Nanobody recognition of a stress-response A/B barrel protein

The target was a stress-response A/B barrel domain-containing protein from Oscillospiraceae, possibly a single domain of the full protein. The site lay on helices, where a hydrophobic patch was bordered by charged side chains.

Target sequence: MDEISGHGHCAAAGYCDGTVAGAAVYWPMKHCIIAKYTPQAYERREELLPRIREIFAVAGEIPGVRGAEVYSNCVARENRYDVMIVLEMDRAALVRYDESEMHHRWKDEFGGLLEKKAIFDYG

Starting nanobody (VHH): QVQLQESGGGLVQPGGSLRLSCAASGTITRTHTMGWYRQAPGKERELVASIFTGGLPIYAESVEGRFTISRDNVKNTLYLQMNSLKPEDTAMYYCRDFANRSWGQGTQVTVSS

Backbone model:
């Protein structure tokens, strides 16, 4: 079922309902969470990874969030973070993500296990 | 829904031991991540230990090797065994059930010579 039939030409007068291509419709972004474990949590990182994936598996249920991917660092060198979570979402969905139950669970369960965390949004 | 009641705190000399208990009024299951936090006067509440689904424990650096978190799903109780206590362990200790975002009332631990 492809709803995308709009090639977006609305006349200057007599606007076509639902055919205006708004800038907001084309503002997807990726919300990246980049985290480094405490040394104690790092030792258990392989056991923690499935829980992180479980928490973020429901991200797509948030209106405007398409889903999340979880990546483990694969290069054992200095100046590296340990895990990266990337959510694909509409920019407007960030507030809904911030207030979501799954975001609270992430912060509650993992906030105390992280030595550093950074956010990077792009799109 | 879940009410949490901590006990087992008290006054102890350095090097001593205490066991904290956290009784829950609801069901604690293997699927609940739970933890112990502490708050010393003038400091932020900090995570001391977590126990994840399946029983995986994670400890703060300051307590690793001295504290042990465990739970008894039959008694519906979370424990914190605290050995080799130091004055810097003095704090109000709280248990928390992350699945229900519940806090207990806290139990005071004072380590004083």
């Amino acid at each position: 079922m492809d709803e995308i039939s709009g090639h977006g030409h609305c006349a200057a007068a007599g606007y076509c309902d639902g055919t205006v291509a708004g800038a907001a419709v084309y503002w997807p972004m990726k919300h990246c969470i980049i985290a480094k474990y405490t040394p104690q949590a790092y030792e258990r990182r392989e056991e923690l990874l499935p829980r992180i994936r479980e928490i973020f598996a429901v991200a797509g249920e948030i209106p405007g969030v398409r889903g999340a991917e979880v990546y483990s660092n694969c290069v054992a060198r200095e100046n590296r973070y340990d895990v990266m979570i990337v959510l694909e979402m509409d920019r407007a969905a960030l507030v809904r993500y911030d207030e979501s139950e799954m975001h609270h669970r992430w912060k509650d369960e993992f906030g105390g296990l992280l030595e550093k965390k950074a956010i990077f949004d792009y799109g | 829904q879940v009410q949490l009641q901590e006990s087992g705190g008290g006054l102890v000399q350095p090097g001593g031991s205490l066991r904290l208990s956290c009784a829950a009024s609801g069901t604690i299951t293997r699927t609940h991540t739970m933890g112990w936090y502490r708050q010393a006067p003038g400091k932020e509440r900090e995570l001391v230990a977590s126990i994840f689904t399946g029983g995986l424990p994670i400890y703060a650096e300051s307590v690793e090797g001295r504290f042990t978190i465990s739970r008894d799903n039959v008694k519906n109780t979370l424990y914190l065994q605290m050995n080799s206590l130091k004055p810097e362990d003095t704090a109000m200790y709280y248990c928390r059930d992350f699945a229900n975002r519940s806090w207990g009332q806290g139990t005071q631990v004072t380590v004083s010579s």

Numbering is sequential along each chain and follows no antibody scheme. All structures and binding changes described here were predicted by computation, not observed.

At the start, the binder's CDR2 residues Phe52, Leu56 and Ile58 covered the target's Leu48 and its surroundings, while CDR3 lay along target residues 101 to 109. Each variant was made from, and compared with, the best design so far, called the template. All substitutions were in the binder.

1. Ser50Leu + Arg101Ser. In CDR2, Ser50 had grazed target Leu113; in CDR3, Arg101 had formed a salt bridge with target Glu101 and hydrogen-bonded to target His104. The variant was predicted to be a far weaker binder than the template, and had no reliable pose. Lost positive charge or crowding by leucine could have been responsible.

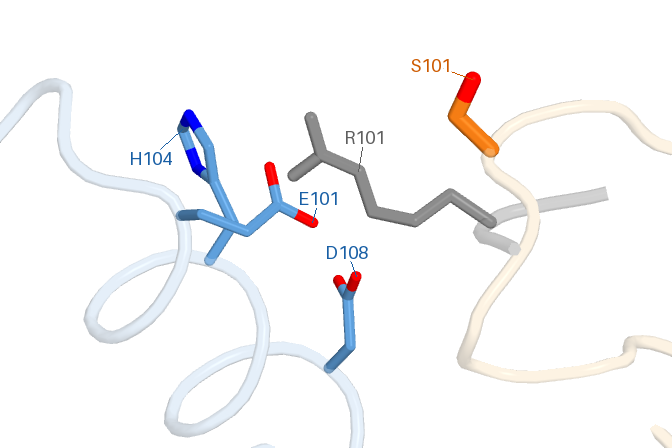
Arg101Ser laid onto the earlier design's pose near target Glu101, His104 and Asp108, with the old side chain gray, the new one orange and target residues blue, as in all close-ups. Dashes in these pictures mark polar contacts in a single prediction; a bond that most other predictions lack is treated as absent in the text.

2. Phe52Asp + Leu56Thr + Tyr59Val + Arg101Tyr. Phe52 had rested against target Leu48, Arg51, Phe110 and Leu113, and Leu56 against target Arg44, Glu47 and Leu48. Tyr59 had brushed target Gln40, and Arg101 had paired with target Glu101. This form was modelled to grip far less tightly, and no dependable complex emerged. Burying aspartate among hydrocarbon side chains is costly, which made Phe52Asp a plausible but unisolated cause.

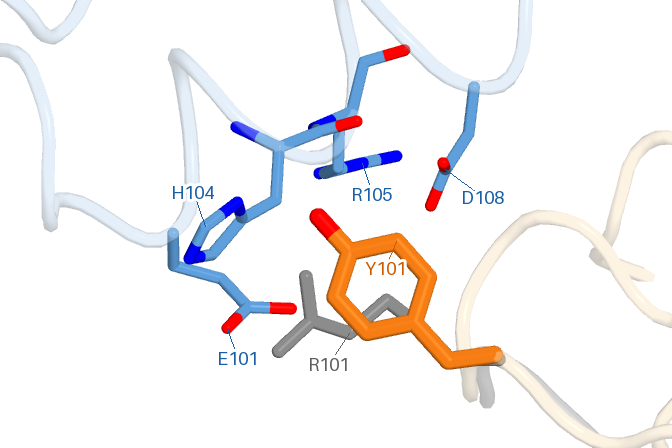
Arg101Tyr laid onto the earlier design's pose beside target Glu101, His104, Arg105 and Asp108.

3. Arg96His + Arg101Ser. These CDR3 arginines had formed salt bridges with target Asp108 and Glu101, respectively. The variant was computed to be a much weaker binder, with its placement uncertain. Histidine is mostly neutral, so the loop probably lost much of its attraction to the target's acidic residues.

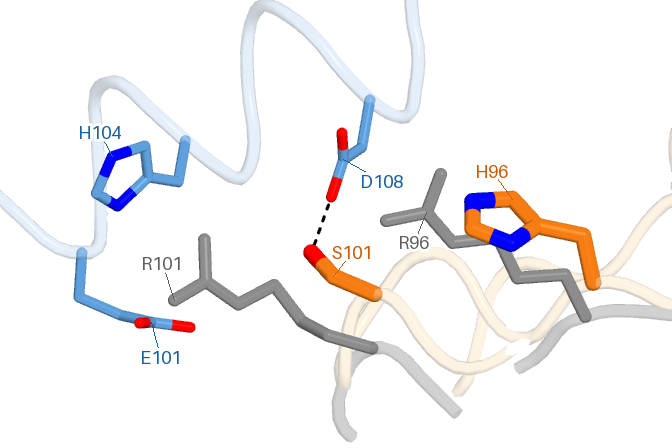
Arg96His + Arg101Ser with target Glu101, His104 and Asp108.

4. Thr29Val + Arg30Ser + Phe98Ser + Ala99Gly. Only Phe98 had made steady contact, lying against target Asp108 and Glu109. The predicted effect was to improve binding, and the variant became the template. Ser98 kept that packing and added a hydrogen bond to target Glu109, Gly99 grazed target Arg105, and the two CDR1 positions stayed out of contact. In the framework, Tyr37 gained a hydrogen bond to the backbone of target Asp108, and Leu47 reached target Leu113. A smaller, more polar CDR3 may have let the binder settle closer.

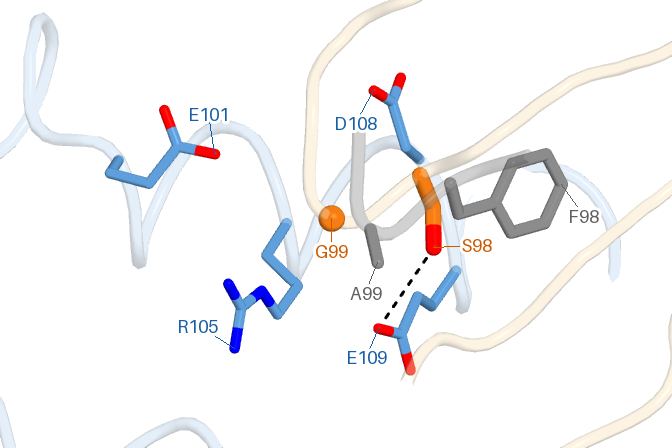
Phe98Ser + Ala99Gly with target Glu101, Arg105, Asp108 and Glu109.

5. Ile58Val + Arg96Leu. Ile58 had nestled among target Ala41, Arg44, Leu48 and Leu113, and Arg96 had paired with target Asp108. The prediction was a large loss in affinity, without a trustworthy pose. Valine offers less hydrophobic surface and leucine cannot form a salt bridge, so either could have contributed.

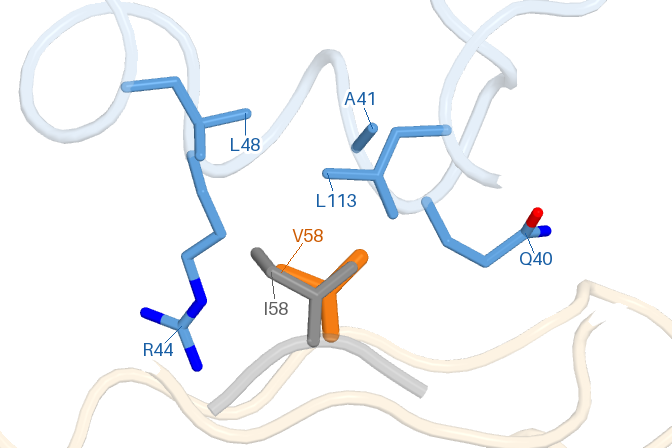
Ile58Val with target Gln40, Ala41, Arg44, Leu48 and Leu113.

6. Tyr59Gln + Gly99Lys. The old residues had only skimmed target Gln40 and Arg105, respectively. The variant was expected to bind far more weakly than the template and could not be placed with confidence. Lysine may have brought unwelcome bulk and like charge toward target Arg105.

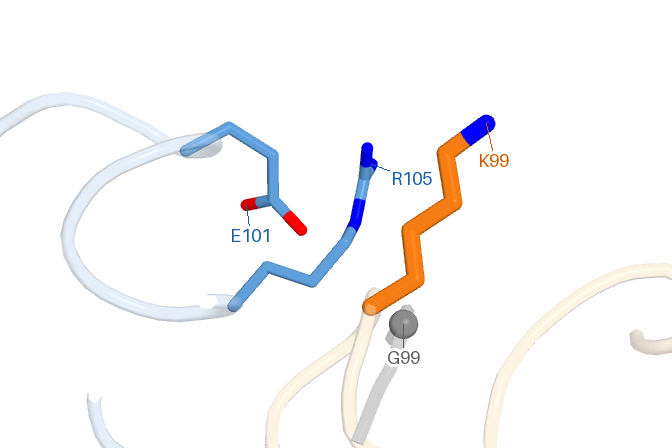
Gly99Lys with target Glu101 and Arg105.

7. Pro57Thr + Arg96Lys + Arg101Lys. The backbone of Pro57 had hydrogen-bonded to target Arg44, and the arginines had paired with target Asp108 and Glu101. This form was predicted to grip more tightly and became the template. Thr57 and Lys96 preserved their predecessors' bonds, whereas Lys101 only leaned on target His104. Ile58 now reached target Gln40, and Ser98 gained a backbone hydrogen bond to target Arg105. The salt bridge to target Glu101 was thus dispensable here, and a closer fit elsewhere may have outweighed its loss.

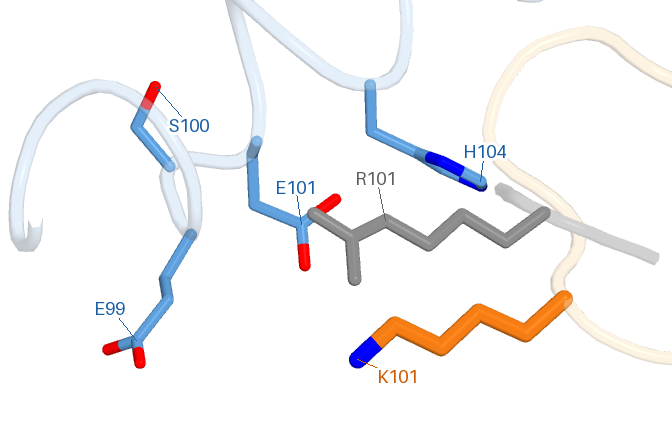
Arg101Lys with target Glu99, Ser100, Glu101 and His104.

8. Tyr59Ala + Ser98Asp + Gly99Met. Tyr59 had lightly touched target Gln40. Ser98 had hydrogen-bonded to target Arg105 and Glu109, and the backbone of Gly99 to target Asp108. The variant was modelled as a far weaker binder, with no settled pose. Aspartate would have faced the like charge of target Glu109, and methionine may have crowded the loop.

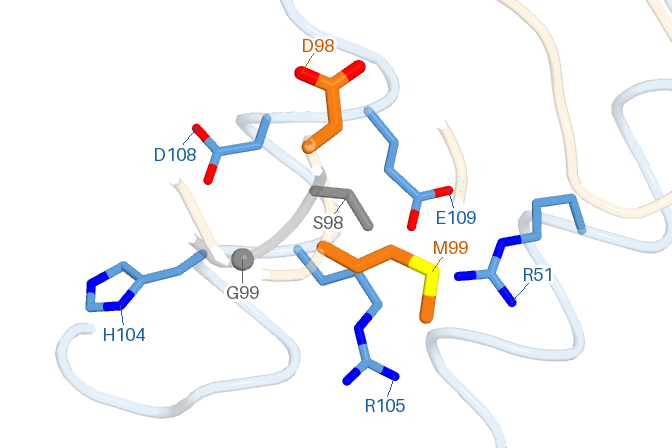
Ser98Asp + Gly99Met with target Arg51, His104, Arg105, Asp108 and Glu109.

9. Tyr59Trp + Ser98Ala + Gly99Tyr. These substitutions again replaced the slight contact with target Gln40 and the residues bonded to target Arg105, Asp108 and Glu109. The computed effect was to reduce binding sharply, leaving no credible complex. Alanine lacks serine's hydroxyl, and the new aromatic rings may have been hard to accommodate.

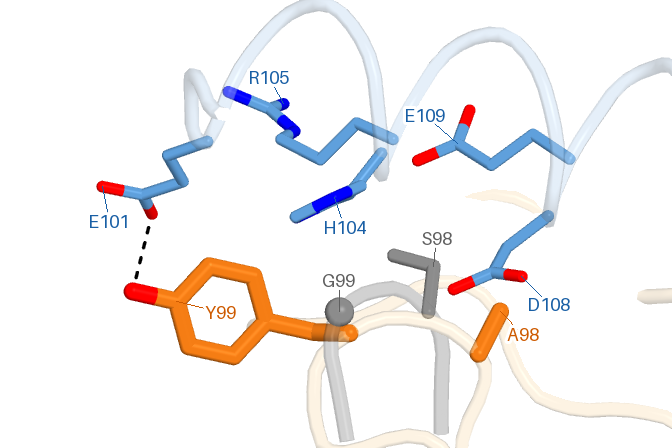
Ser98Ala + Gly99Tyr with target Glu101, His104, Arg105, Asp108 and Glu109.

10. Lys96Arg + Ser98Phe + Asn100His. Lys96 had paired with target Asp108, Ser98 had bonded to target Arg105 and Glu109, and Asn100 had brushed target His104 and Asp108. The model indicated a large loss in affinity. Arg96 kept the salt bridge, and His100 grazed target Asp108. Phe98 lay against target Asp108 and Glu109 without serine's hydrogen bonds, and Tyr37 lost its bond to the target backbone. Packing seemed a poor replacement for these polar contacts.

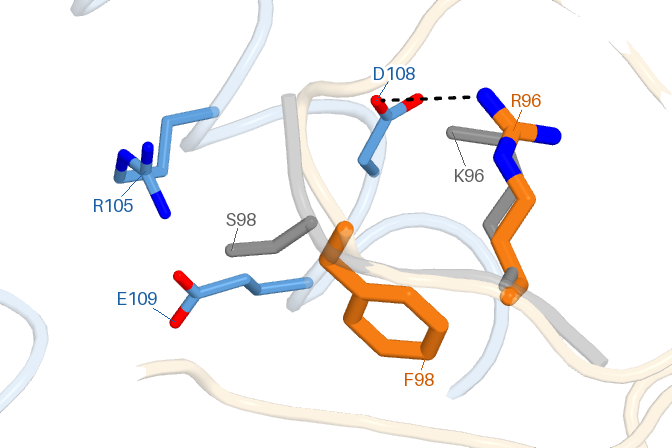
Lys96Arg + Ser98Phe with target Arg105, Asp108 and Glu109.

11. His32Asn + Lys96Arg + Ser98Phe + Lys101Arg. His32, in CDR1, had made no steady contact. Lys96 had engaged target Asp108, Ser98 target Arg105 and Glu109, and Lys101 target His104. Relative to the template, the variant was predicted to be a far weaker binder. Asn32 brushed target Arg105, Arg96 kept its salt bridge, and Arg101 regained the one to target Glu101. These apparently could not offset the loss of the hydrogen bonds from positions 98 and 99.

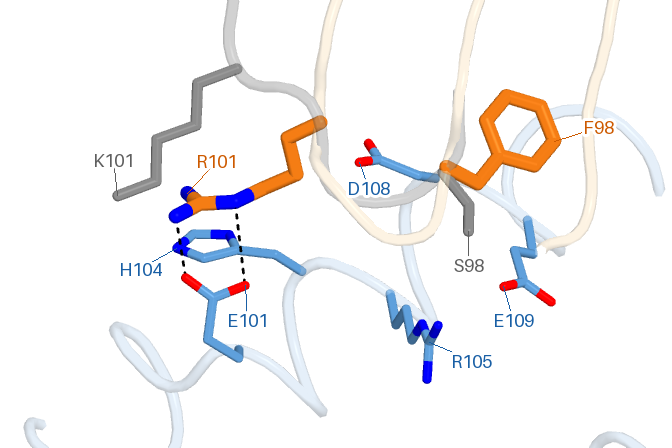
Ser98Phe + Lys101Arg with target Glu101, His104, Arg105, Asp108 and Glu109.

12. Ser98Phe + Asn100His. Ser98 had bonded to target Arg105 and Glu109, while Asn100 had skimmed target His104 and Asp108. This form was computed to grip less tightly. Phe98 again offered only packing, His100 made no steady contact, and the Tyr37 hydrogen bond disappeared, so lost polar contacts were the likely cause. The decline was smaller than in variant 10, which differed only by Lys96Arg, suggesting that lysine suited position 96 better in this setting.

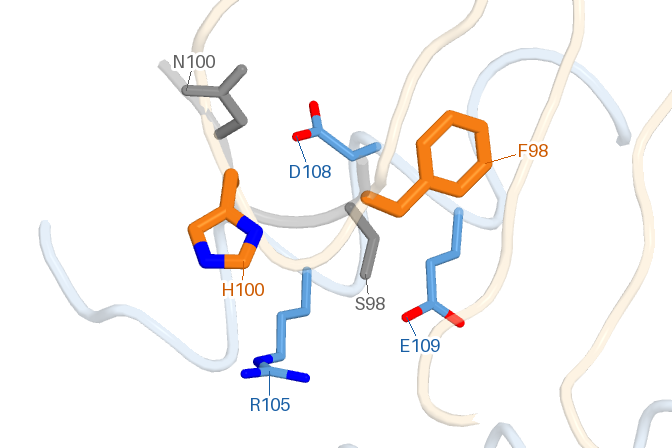
Ser98Phe + Asn100His with target Arg105, Asp108 and Glu109.

13. His32Thr + Asn100Gly. His32 had lacked a steady partner, and Asn100 had lightly touched target His104 and Asp108. The variant was predicted to be a stronger binder and became the template. Thr32 grazed target Arg105, Gly100 grazed target Asp108, and Lys101 no longer packed against target His104. These contacts did not explain the gain, though glycine may have eased the loop's conformation.

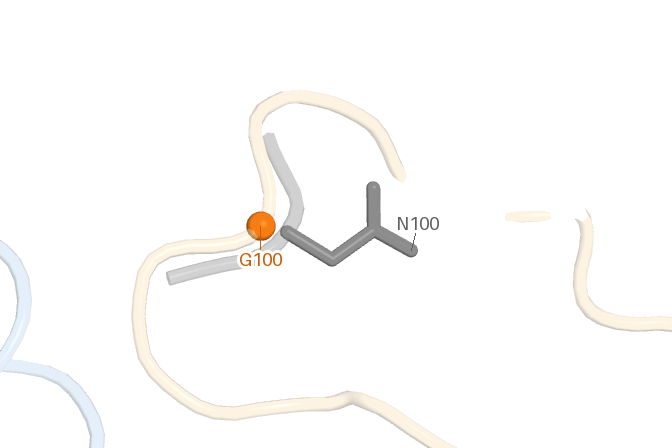
Asn100Gly, with no target residue close enough to be drawn.

14. Ser50Gly + Thr57Leu. Ser50 had brushed target Leu113, and the backbone of Thr57 had bonded to target Arg44. The modelled effect was to reduce binding greatly, with no reliable pose. Neither old side chain had made a substantial contact, so the cause was unclear; the shape of CDR2 may have been disturbed.

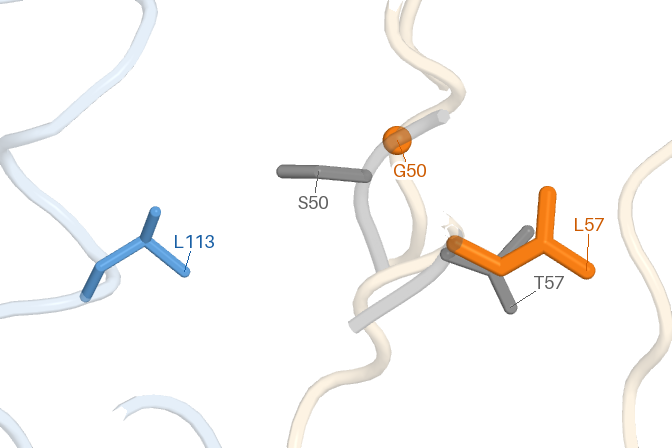
Ser50Gly + Thr57Leu with target Leu113.

15. Thr57Tyr + Tyr59Asn + Asp97Tyr. Thr57 had bonded through its backbone to target Arg44, while Tyr59 and Asp97 had skimmed target Gln40 and Asp108, respectively. The prediction was no real difference in affinity, and the template was retained. Each new residue lightly touched the same partner, but the bond at position 57 and one from Ser98 to target Arg105 were lost. Removing a negative charge near target Asp108 may have compensated.

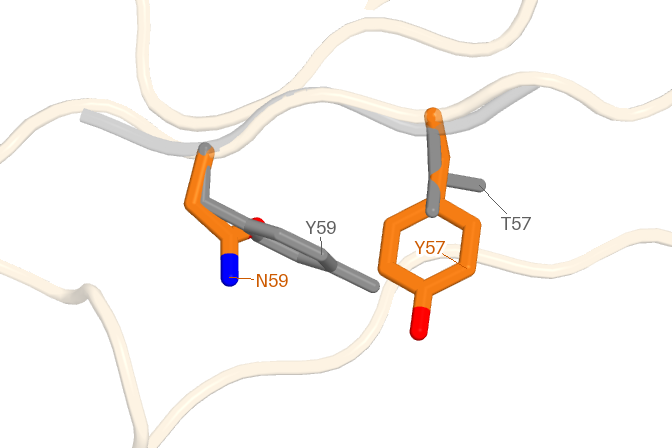
Thr57Tyr + Tyr59Asn, with no target residue close enough to be drawn.

16. Thr32His + Ser98Phe + Gly99Arg. Thr32 had grazed target Arg105, Ser98 had bonded to target Arg105 and Glu109, and Gly99 to target Asp108. The variant was expected to be a far weaker binder than the template. His32 made no steady contact, Phe98 only packed, and Arg99 sat near the like charge of target Arg105. Lys96 lost its salt bridge, and Ile58 its contact with target Gln40. Bulk and repulsion probably unseated the loop together.

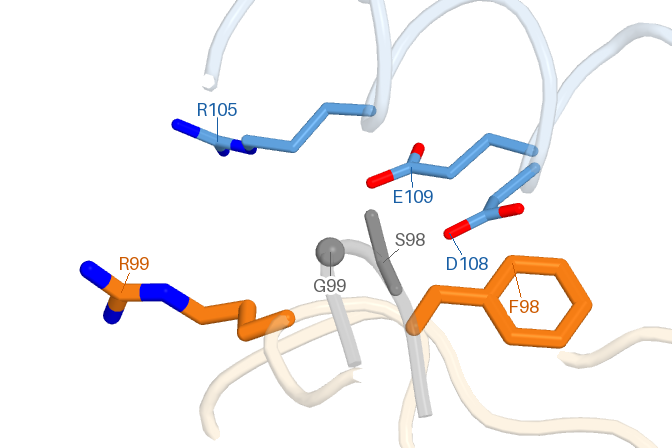
Ser98Phe + Gly99Arg with target Arg105, Asp108 and Glu109.

The best design was variant 13, which also carried the substitutions of variants 4 and 7. It was predicted to bind far better than the starting nanobody, with a confidently modelled interface.

Final sequence: QVQLQESGGGLVQPGGSLRLSCAASGTIVSTTTMGWYRQAPGKERELVASIFTGGLTIYAESVEGRFTISRDNVKNTLYLQMNSLKPEDTAMYYCKDSGGKSWGQGTQVTVSS

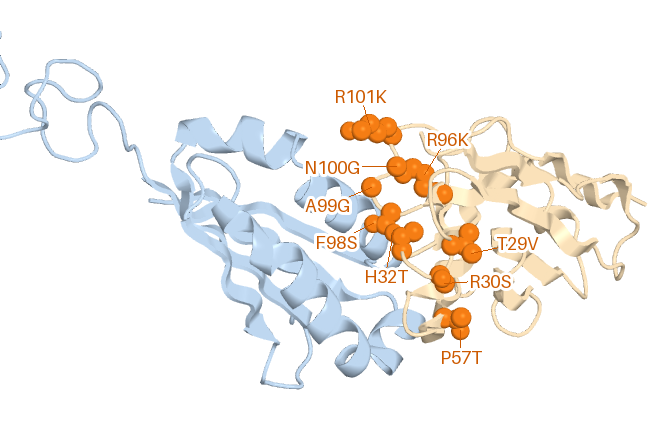
The whole final complex, with the target pale blue, the binder pale orange and side chains that differ from the start as orange spheres.

The predictions favored a binder that met each part of this site with matching chemistry. Large hydrophobic side chains, the binder's Phe52, Leu56 and Ile58, covered the patch formed by target Leu48, Phe110 and Leu113, with framework Leu47 alongside. Polar groups met the charged helix: binder Lys96 paired with target Asp108, Thr33 bonded to target Glu109, Ser98 to target Arg105 and Glu109, and Tyr37 and the Gly99 backbone to target Asp108. A salt bridge to target Glu101 was not required.

The preferred CDR3 had a positive charge at 96, a small hydroxyl-bearing residue at 98, and glycine at 99 and 100. The predictions argued against an uncharged residue at 96, bulk or negative charge at 98, large or positive side chains at 99, and smaller or polar replacements in the hydrophobic trio of CDR2. Because substitutions were always made in groups, these preferences remained inferences from patterns across the variants.